# Side-chain changes in a nanobody directed at a HicB family protein

The surface that the nanobody covers on its target, a bacterial HicB family protein, joins the edge of a β-strand to the face of a neighbouring helix. The strand offers backbone groups for hydrogen bonding, while the helix presents a mixture of small, acidic and aromatic side chains. All structures and binding effects described here are predicted by computation, and none has been measured experimentally.

Target sequence: MLKYKNYSGFVVYDDAARIFHGEVTGLKAVITFQGTTVDEIEQAFRDSIDDYIDWCKERGVEPEKSYSGKFSLRMPSDLYVKIAAQAAQNGMSINTYIVNKLSTA

Starting nanobody: QVQLVETGGGLVQPGGSLRLSCTASGFTFSDYRMNWVRQAPGKGLEWLSGILTNPNVMYYADSVKGRFTISRDNAKNTLYLQMNSLQPDDTAVYFCARSETTRDLFEIGYWGQGTQVTVSS

Computed backbone of the complex, before any changes:
Amino acid sequence: MLKYKNYSGFVVYDDAARIFHGEVTGLKAVITFQGTTVDEIEQAFRDSIDDYIDWCKERGVEPEKSYSGKFSLRMPSDLYVKIAAQAAQNGMSINTYIVNKLSTA
Amino acid sequence: QVQLVETGGGLVQPGGSLRLSCTASGFTFSDYRMNWVRQAPGKGLEWLSGILTNPNVMYYADSVKGRFTISRDNAKNTLYLQMNSLQPDDTAVYFCARSETTRDLFEIGYWGQGTQVTVSS
């Protein structure tokens, strides 16, 4: 996982195209980058972040943060019910309860 | 003078593919961020994709992610849009657009006349 200015990006290898493809994570905007070498992909990632920040400033909006911590989780329904009950017993939301459990693991 | 000429539009069946080209002249193509924008009948302009002066950095609207691919060939002064999995609601006039080198992206100074893409069964 690439990191720059508190933004994160993942990279996968495209075997058919023989190129590395990357995407900035945690944003509504779809920002992609690519390269055939480590130097190219890292520079493309930095360039994408710098341009995104500049774009936000030109539009007068705050840049989104890449790692907001939002994701979709699929779990068995019986586990969901158990977690919901445990969160309620501790006076927490399900989200807070899960985060606390993962932080102590 | 700055000139952008789009080609490659046409009629295609749903699920089909088209590749649009935009040939640029009258400026140093490699110095500018380039974009694709479309306008469906009776609708406003919709920005689809952009590519930086570093051709390895590309942006996409969520509506076209995974189906459309922007690229550029700076040696040929040409911008491309590969469109796959086309659906009827992709029917529009597609424009090639140059962003200014300033940071004001709402003042696109130049675009072409557009090329019609029609997706119908």

Residues are numbered sequentially along each chain, without an antibody numbering scheme. In the starting model, binder N56 and M58 in CDR2 and Y60 in the framework pair their backbones with target Q34, T32 and V30, respectively. Along the helix, binder R33 forms a salt bridge with target D51, and further CDR2 side chains meet target A44, D47, S48 and D51. Every change is made in the binder, and each mutant is built from and compared with the template, meaning the best design so far.

1. T101E is predicted to underperform the template. T101, in CDR3, has no stable contact with the target, and the mutant cannot be placed reliably. No lost contact explains the result, although an added negative charge may be unwelcome near the acidic helix.

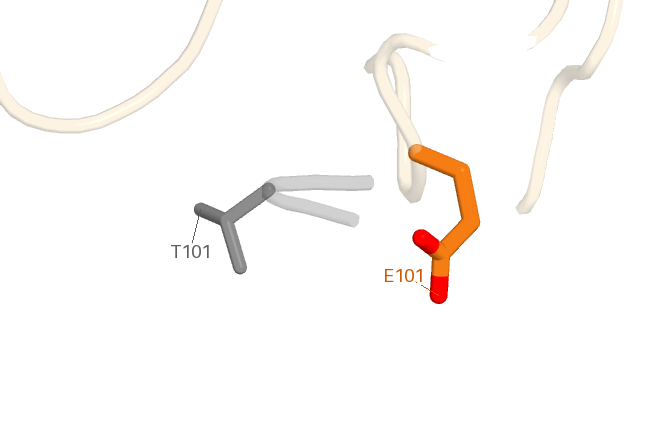
T101E is overlaid on the template's pose, with no target residue near enough to draw; close-ups show old side chains in gray, new ones in orange and target residues in blue. Throughout, dashed lines are the polar contacts of just the one model drawn; some don't hold up in repeat predictions, and the text doesn't count them.

2. The N56L mutant is modelled to bind far less tightly than the template. In CDR2, N56 packs against target Q34 and hydrogen-bonds to it in addition to their backbone pairing. Leucine yields no dependable binding geometry, perhaps because a hydrocarbon side chain suits this polar strand edge poorly.

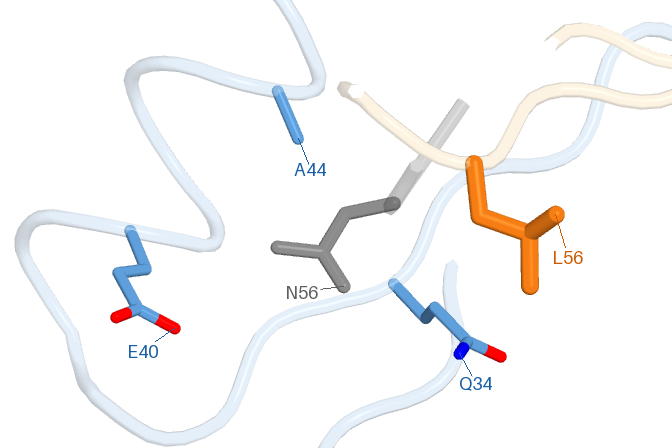
N56L is shown with target Q34, E40 and A44.

3. For predicted binding, R33V/L105N is strongly detrimental. Valine cannot form the salt bridge from CDR1 to target D51, whereas L105 in CDR3 has no persistent contact to lose. The mutant's placement is uncertain, and although the missing charge is the likelier cause, the two changes are not tested separately.

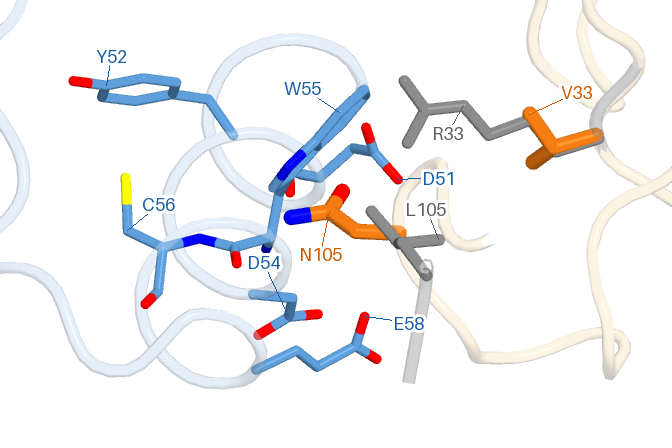
R33V/L105N is overlaid on the template's pose beside target residues including D51, W55 and E58.

4. Computed affinity is severely compromised by R33W. Tryptophan supplies bulk but no positive charge to pair with target D51, and no well-defined complex emerges. Size alone apparently cannot replace the arginine.

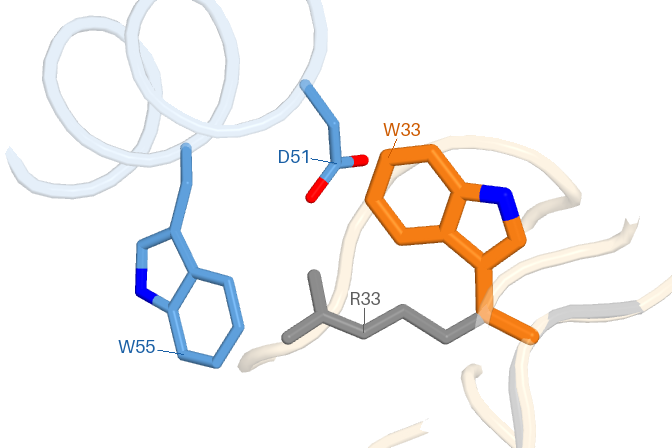
R33W is overlaid on the template's pose with target D51 and W55.

5. R33L is expected to make the nanobody a much weaker binder than the template. The salt bridge to target D51 is again removed, and the binding mode is unresolved. Similar losses with aromatic and aliphatic replacements suggest that charge is what matters here.

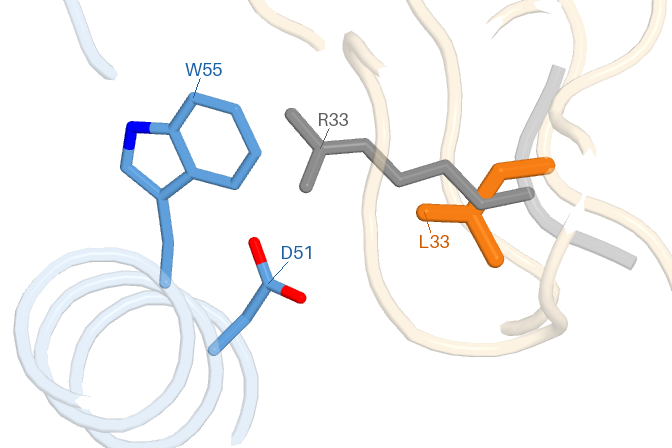
R33L is shown with target D51 and W55.

6. The L52I/V57A mutant has far lower predicted affinity than the template. In CDR2, L52 rests against target D51, and V57 against target A44 and S48. Isoleucine moves a branch toward the backbone and alanine removes two methyl groups. Either could loosen the packing, but the mutant gives no trustworthy pose from which to judge.

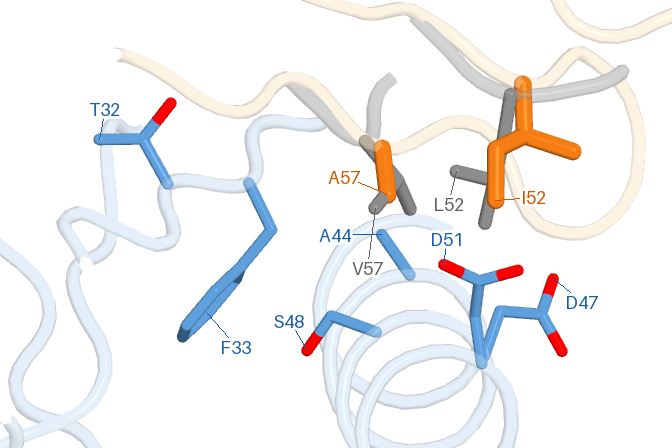
L52I/V57A is overlaid on the template's pose near target A44, D47, S48 and D51.

7. F106E is predicted to outperform the template. In CDR3, F106 only grazes target R59, and the glutamate makes no lasting contact, so direct interactions do not explain the gain. Replacing a little-used hydrophobic ring with a readily solvated group may suit the loop. F106E is carried forward.

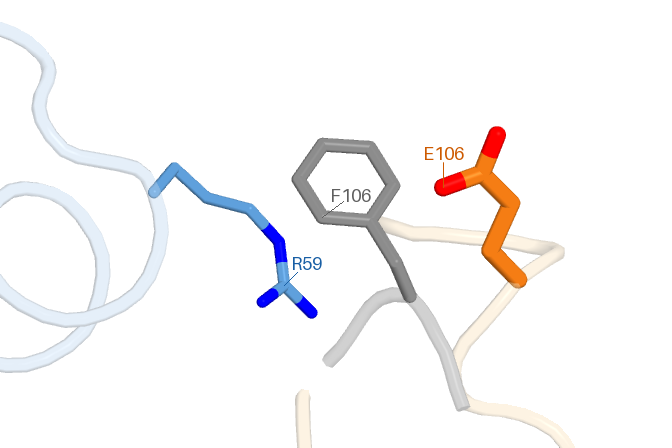
F106E is shown with target R59.

8. The modelled complex with V57T is much less tight than that with the template. Threonine nearly preserves valine's shape but brings a hydroxyl to the spot that fits against target A44 and S48. The pose becomes unreliable, plausibly because burying a polar group there is costly.

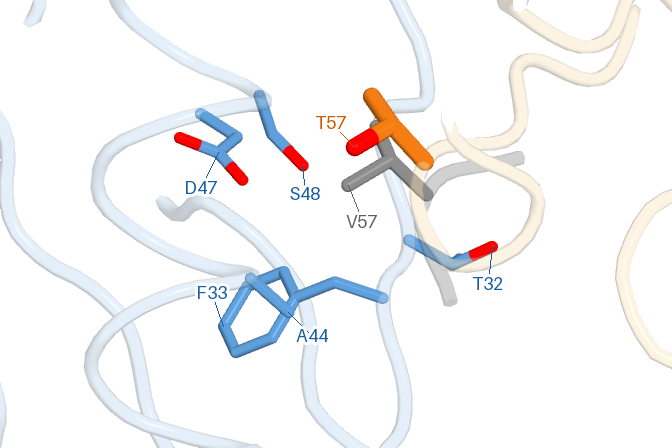
V57T is shown with target T32, F33, A44, D47 and S48.

9. P55H is highly detrimental to computed binding. P55 merely brushes target Q34, yet the histidine mutant has no settled position on the target. Proline restricts backbone rotation, so its role may be to shape CDR2 for the contacts made by its neighbours.

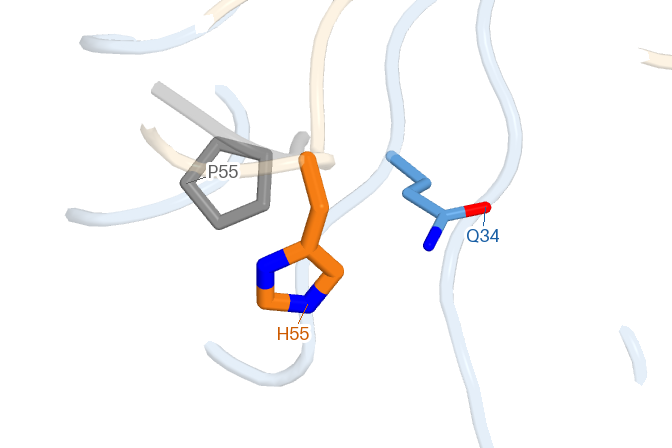
P55H is shown with target Q34.

10. Predicted affinity is compromised by R33L, now made in the template carrying F106E. Arginine pairs with target D51, while leucine holds no consistent contact. The penalty is less severe than before, but again points to the value of the salt bridge.

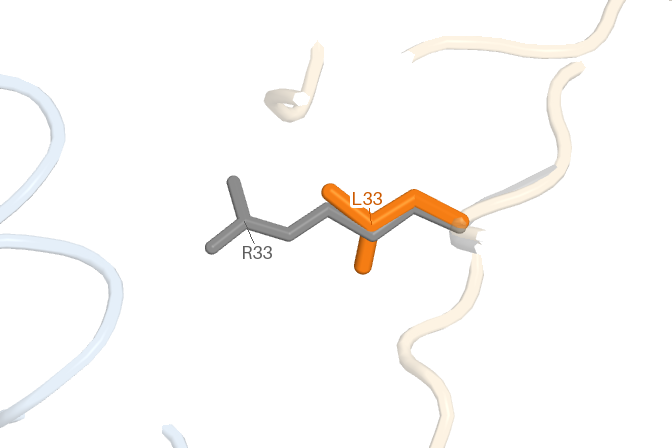
R33L is shown with the template overlaid on the mutant's pose and no target residue close enough to draw.

11. N54Y/R103Y is expected to weaken binding greatly. N54 in CDR2 hydrogen-bonds to target D47, while R103 in CDR3 only skims target A29, I31 and W55. The mutant cannot be positioned with confidence. Tyrosine may be too long to reproduce the asparagine's bond, though losing a positive charge near the acidic helix could also contribute.

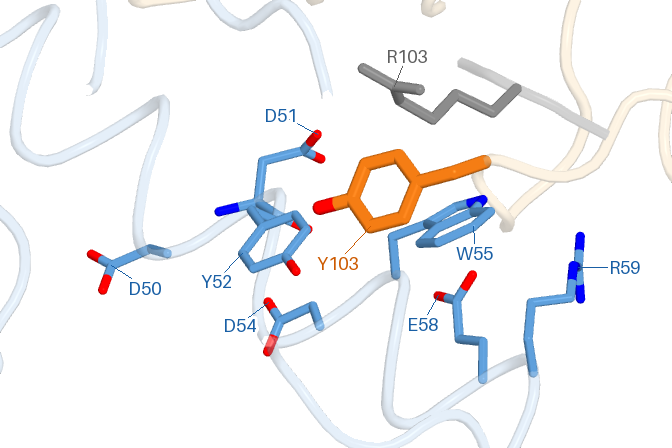
R103Y is overlaid on the template's pose beside target residues including D51, W55 and E58.

12. The T102G/R103W mutant has higher predicted affinity than the template. Where R103 makes only glancing contacts, W103 lies against target W55 and hydrogen-bonds to target D51. An indole suits this site because it combines a broad aromatic face with a hydrogen-bond donor. G102 lightly touches target E58, whereas T102 has no stable partner. Glycine may help CDR3 bend into place, but the individual contributions are unknown. Both changes enter the template.

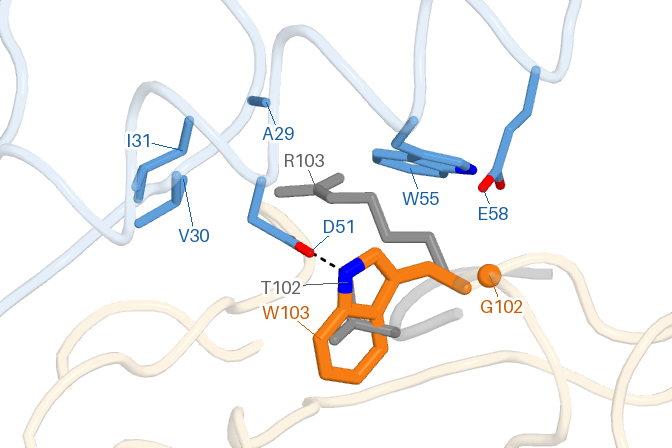
T102G/R103W is shown with target residues including I31, D51, W55 and E58.

13. V57I is predicted to fall far short of the template. Isoleucine adds just one carbon to the side chain facing target A44 and S48, yet no convincing pose results. The space against these small helix residues appears tightly limited.

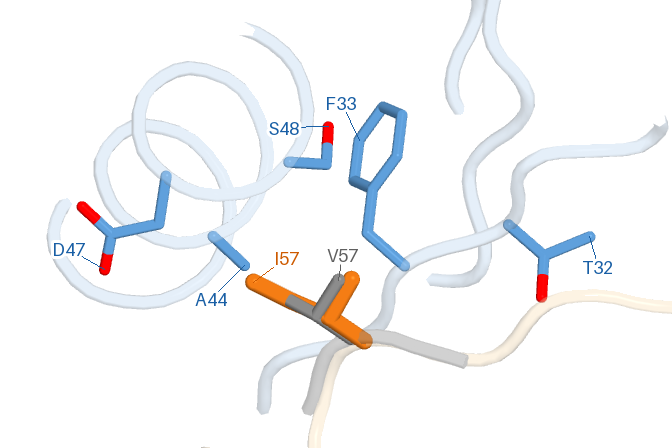
V57I is shown with target T32, F33, A44, D47 and S48.

14. The T101S mutant is modelled to bind more tightly than the template. T101 now makes marginal contact with target E58, and serine turns this into a hydrogen bond, possibly because the hydroxyl orients more freely without the adjacent methyl. Binder Y59 also gains packing against target W55 and a hydrogen bond to the backbone of target Y52. T101S is retained.

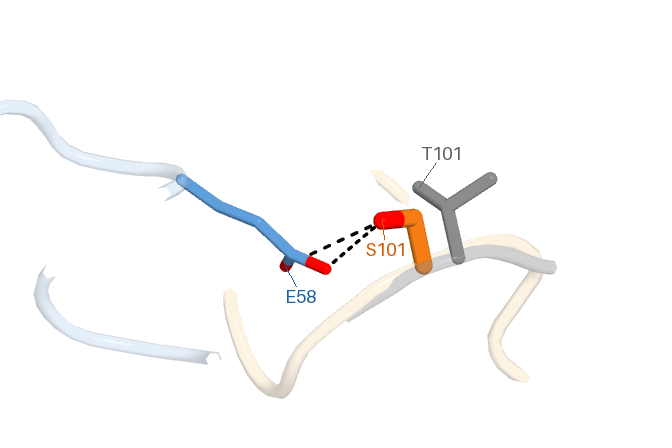
T101S is shown with target E58.

15. For computed binding, V57L is very harmful. Valine's fit against target A44 and S48 gives way to an ill-defined complex. Leucine is also hydrophobic but reaches farther, which supports the inference of a size limit.

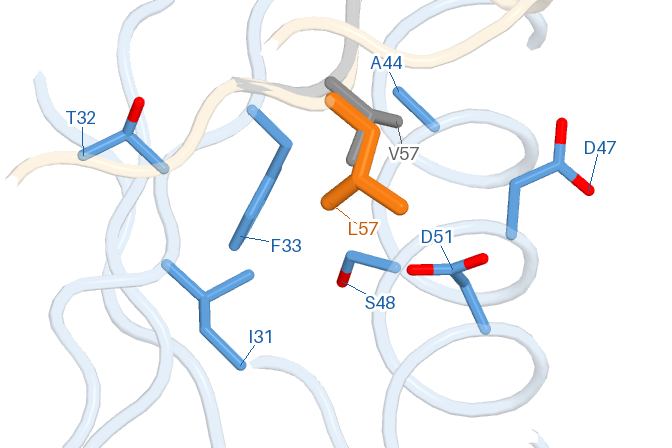
V57L is overlaid on the template's pose near target residues including F33, A44 and S48.

16. Predicted affinity is sharply reduced by N56Y. In this template, N56 keeps its backbone pairing and packing with target Q34, while the tyrosine mutant has no reliable placement. Backbone bonds need no particular side chain in principle, so the larger group may disturb the local fit that permits them.

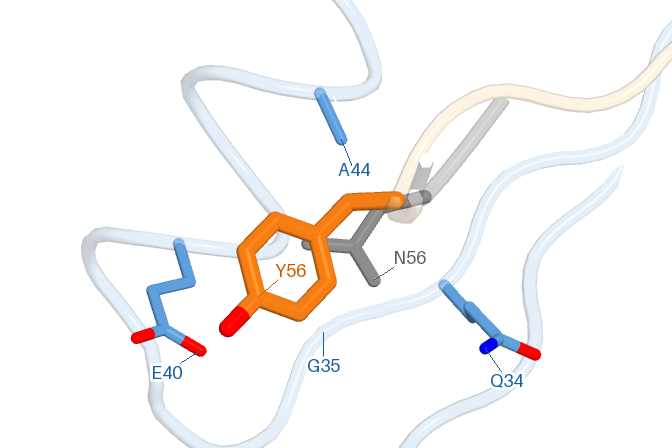
N56Y is shown with target Q34, G35, E40 and A44.

17. N56D/V57Q is expected to leave the nanobody far less able to bind. The original residues contact target Q34, A44 and S48, and the mutant's arrangement is uncertain. Aspartate brings negative charge toward an acidic surface, while glutamine puts a long polar group in the valine's compact site. Either or both may be responsible.

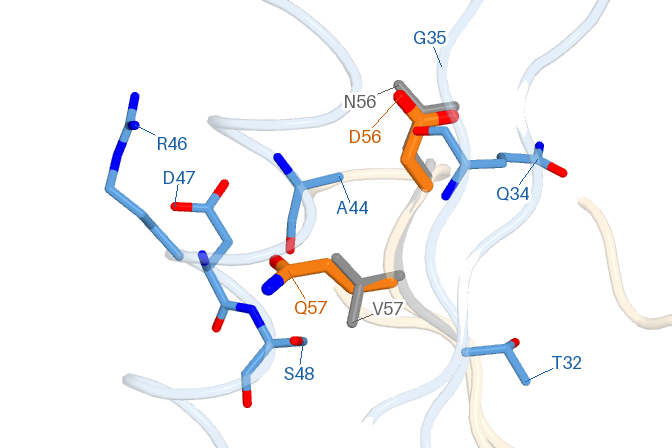
N56D/V57Q is overlaid on the template's pose near target Q34, A44, D47 and S48.

18. The Y59F/S101R mutant has much lower computed affinity than the template. Lacking the hydroxyl, F59 in CDR2 still packs against target I31 but loses the hydrogen bonds to target D51 and the Y52 backbone, along with packing against target D51 and W55. R101 does not keep serine's bond to target E58. Hydrogen bonds from the binder's G102 backbone to target E58 and from binder D104 to target W55 also disappear. The helix contacts thus seem interdependent, though neither change can be blamed alone.

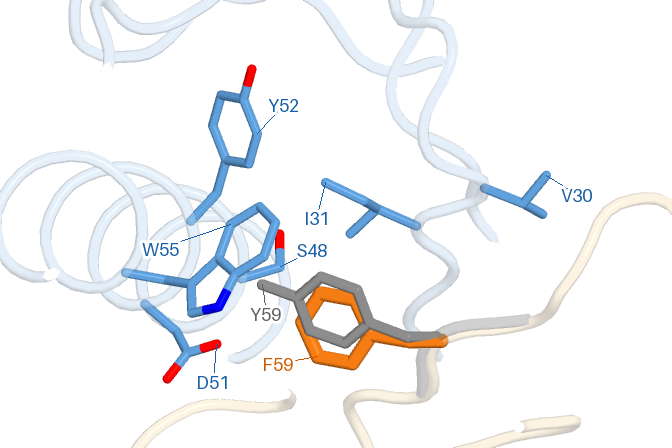
Y59F is shown with target V30, I31, S48, D51, Y52 and W55.

19. N54Y/N56S is predicted to underperform the template by a wide margin. It replaces the asparagines that engage target D47 and Q34, and no credible pose remains. Both mutants containing N54Y fare poorly, but each carries a second change, so the tyrosine's own effect is unresolved.

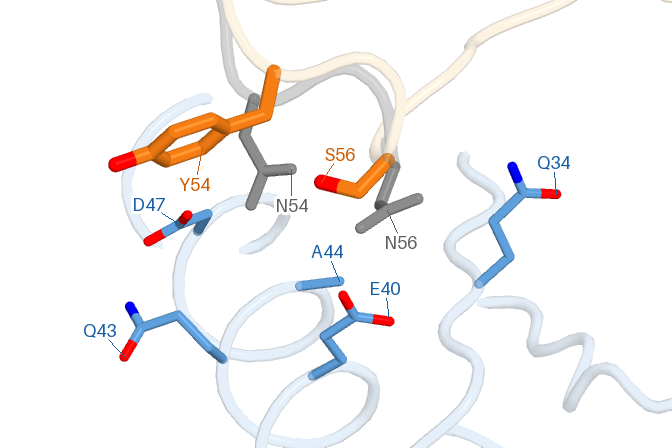
N54Y/N56S is overlaid on the template's pose with target Q34, E40, Q43, A44 and D47.

The best design overall is T101S/T102G/R103W/F106E. It is predicted to bind far better than the starting nanobody, and its interface is modelled with confidence.

Final nanobody: QVQLVETGGGLVQPGGSLRLSCTASGFTFSDYRMNWVRQAPGKGLEWLSGILTNPNVMYYADSVKGRFTISRDNAKNTLYLQMNSLQPDDTAVYFCARSESGWDLEEIGYWGQGTQVTVSS

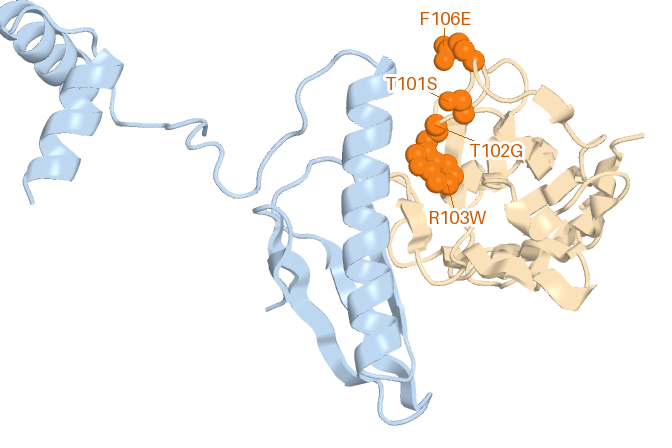
The final complex is shown with the target in pale blue, the binder in pale orange and the side chains changed by T101S/T102G/R103W/F106E as orange spheres.

Against this target, the predictions favor a binder that preserves the strand pairing of N56, M58 and Y60, flanked by the salt bridge from binder K65 to target E23. On the helix, they favor surrounding target D51 with a positive charge at binder position 33, leucine packing at 52, and aromatic hydrogen-bond donors at 59 and 103, both of which also rest against target W55. In CDR3, the preferred combination is a small hydroxyl side chain at 101 and glycine at 102, both bonding to target E58, with binder D104 against target W55 and R59 and glutamate in place of phenylalanine at 106.

The predictions also favor leaving CDR2 intact, including the bond from N54 to target D47, proline at 55 and a compact, nonpolar valine at 57 against target A44 and S48. They argue against hydrophobic replacements for binder R33, leucine or tyrosine at 56, larger or more polar side chains at 57, and glutamate at 101.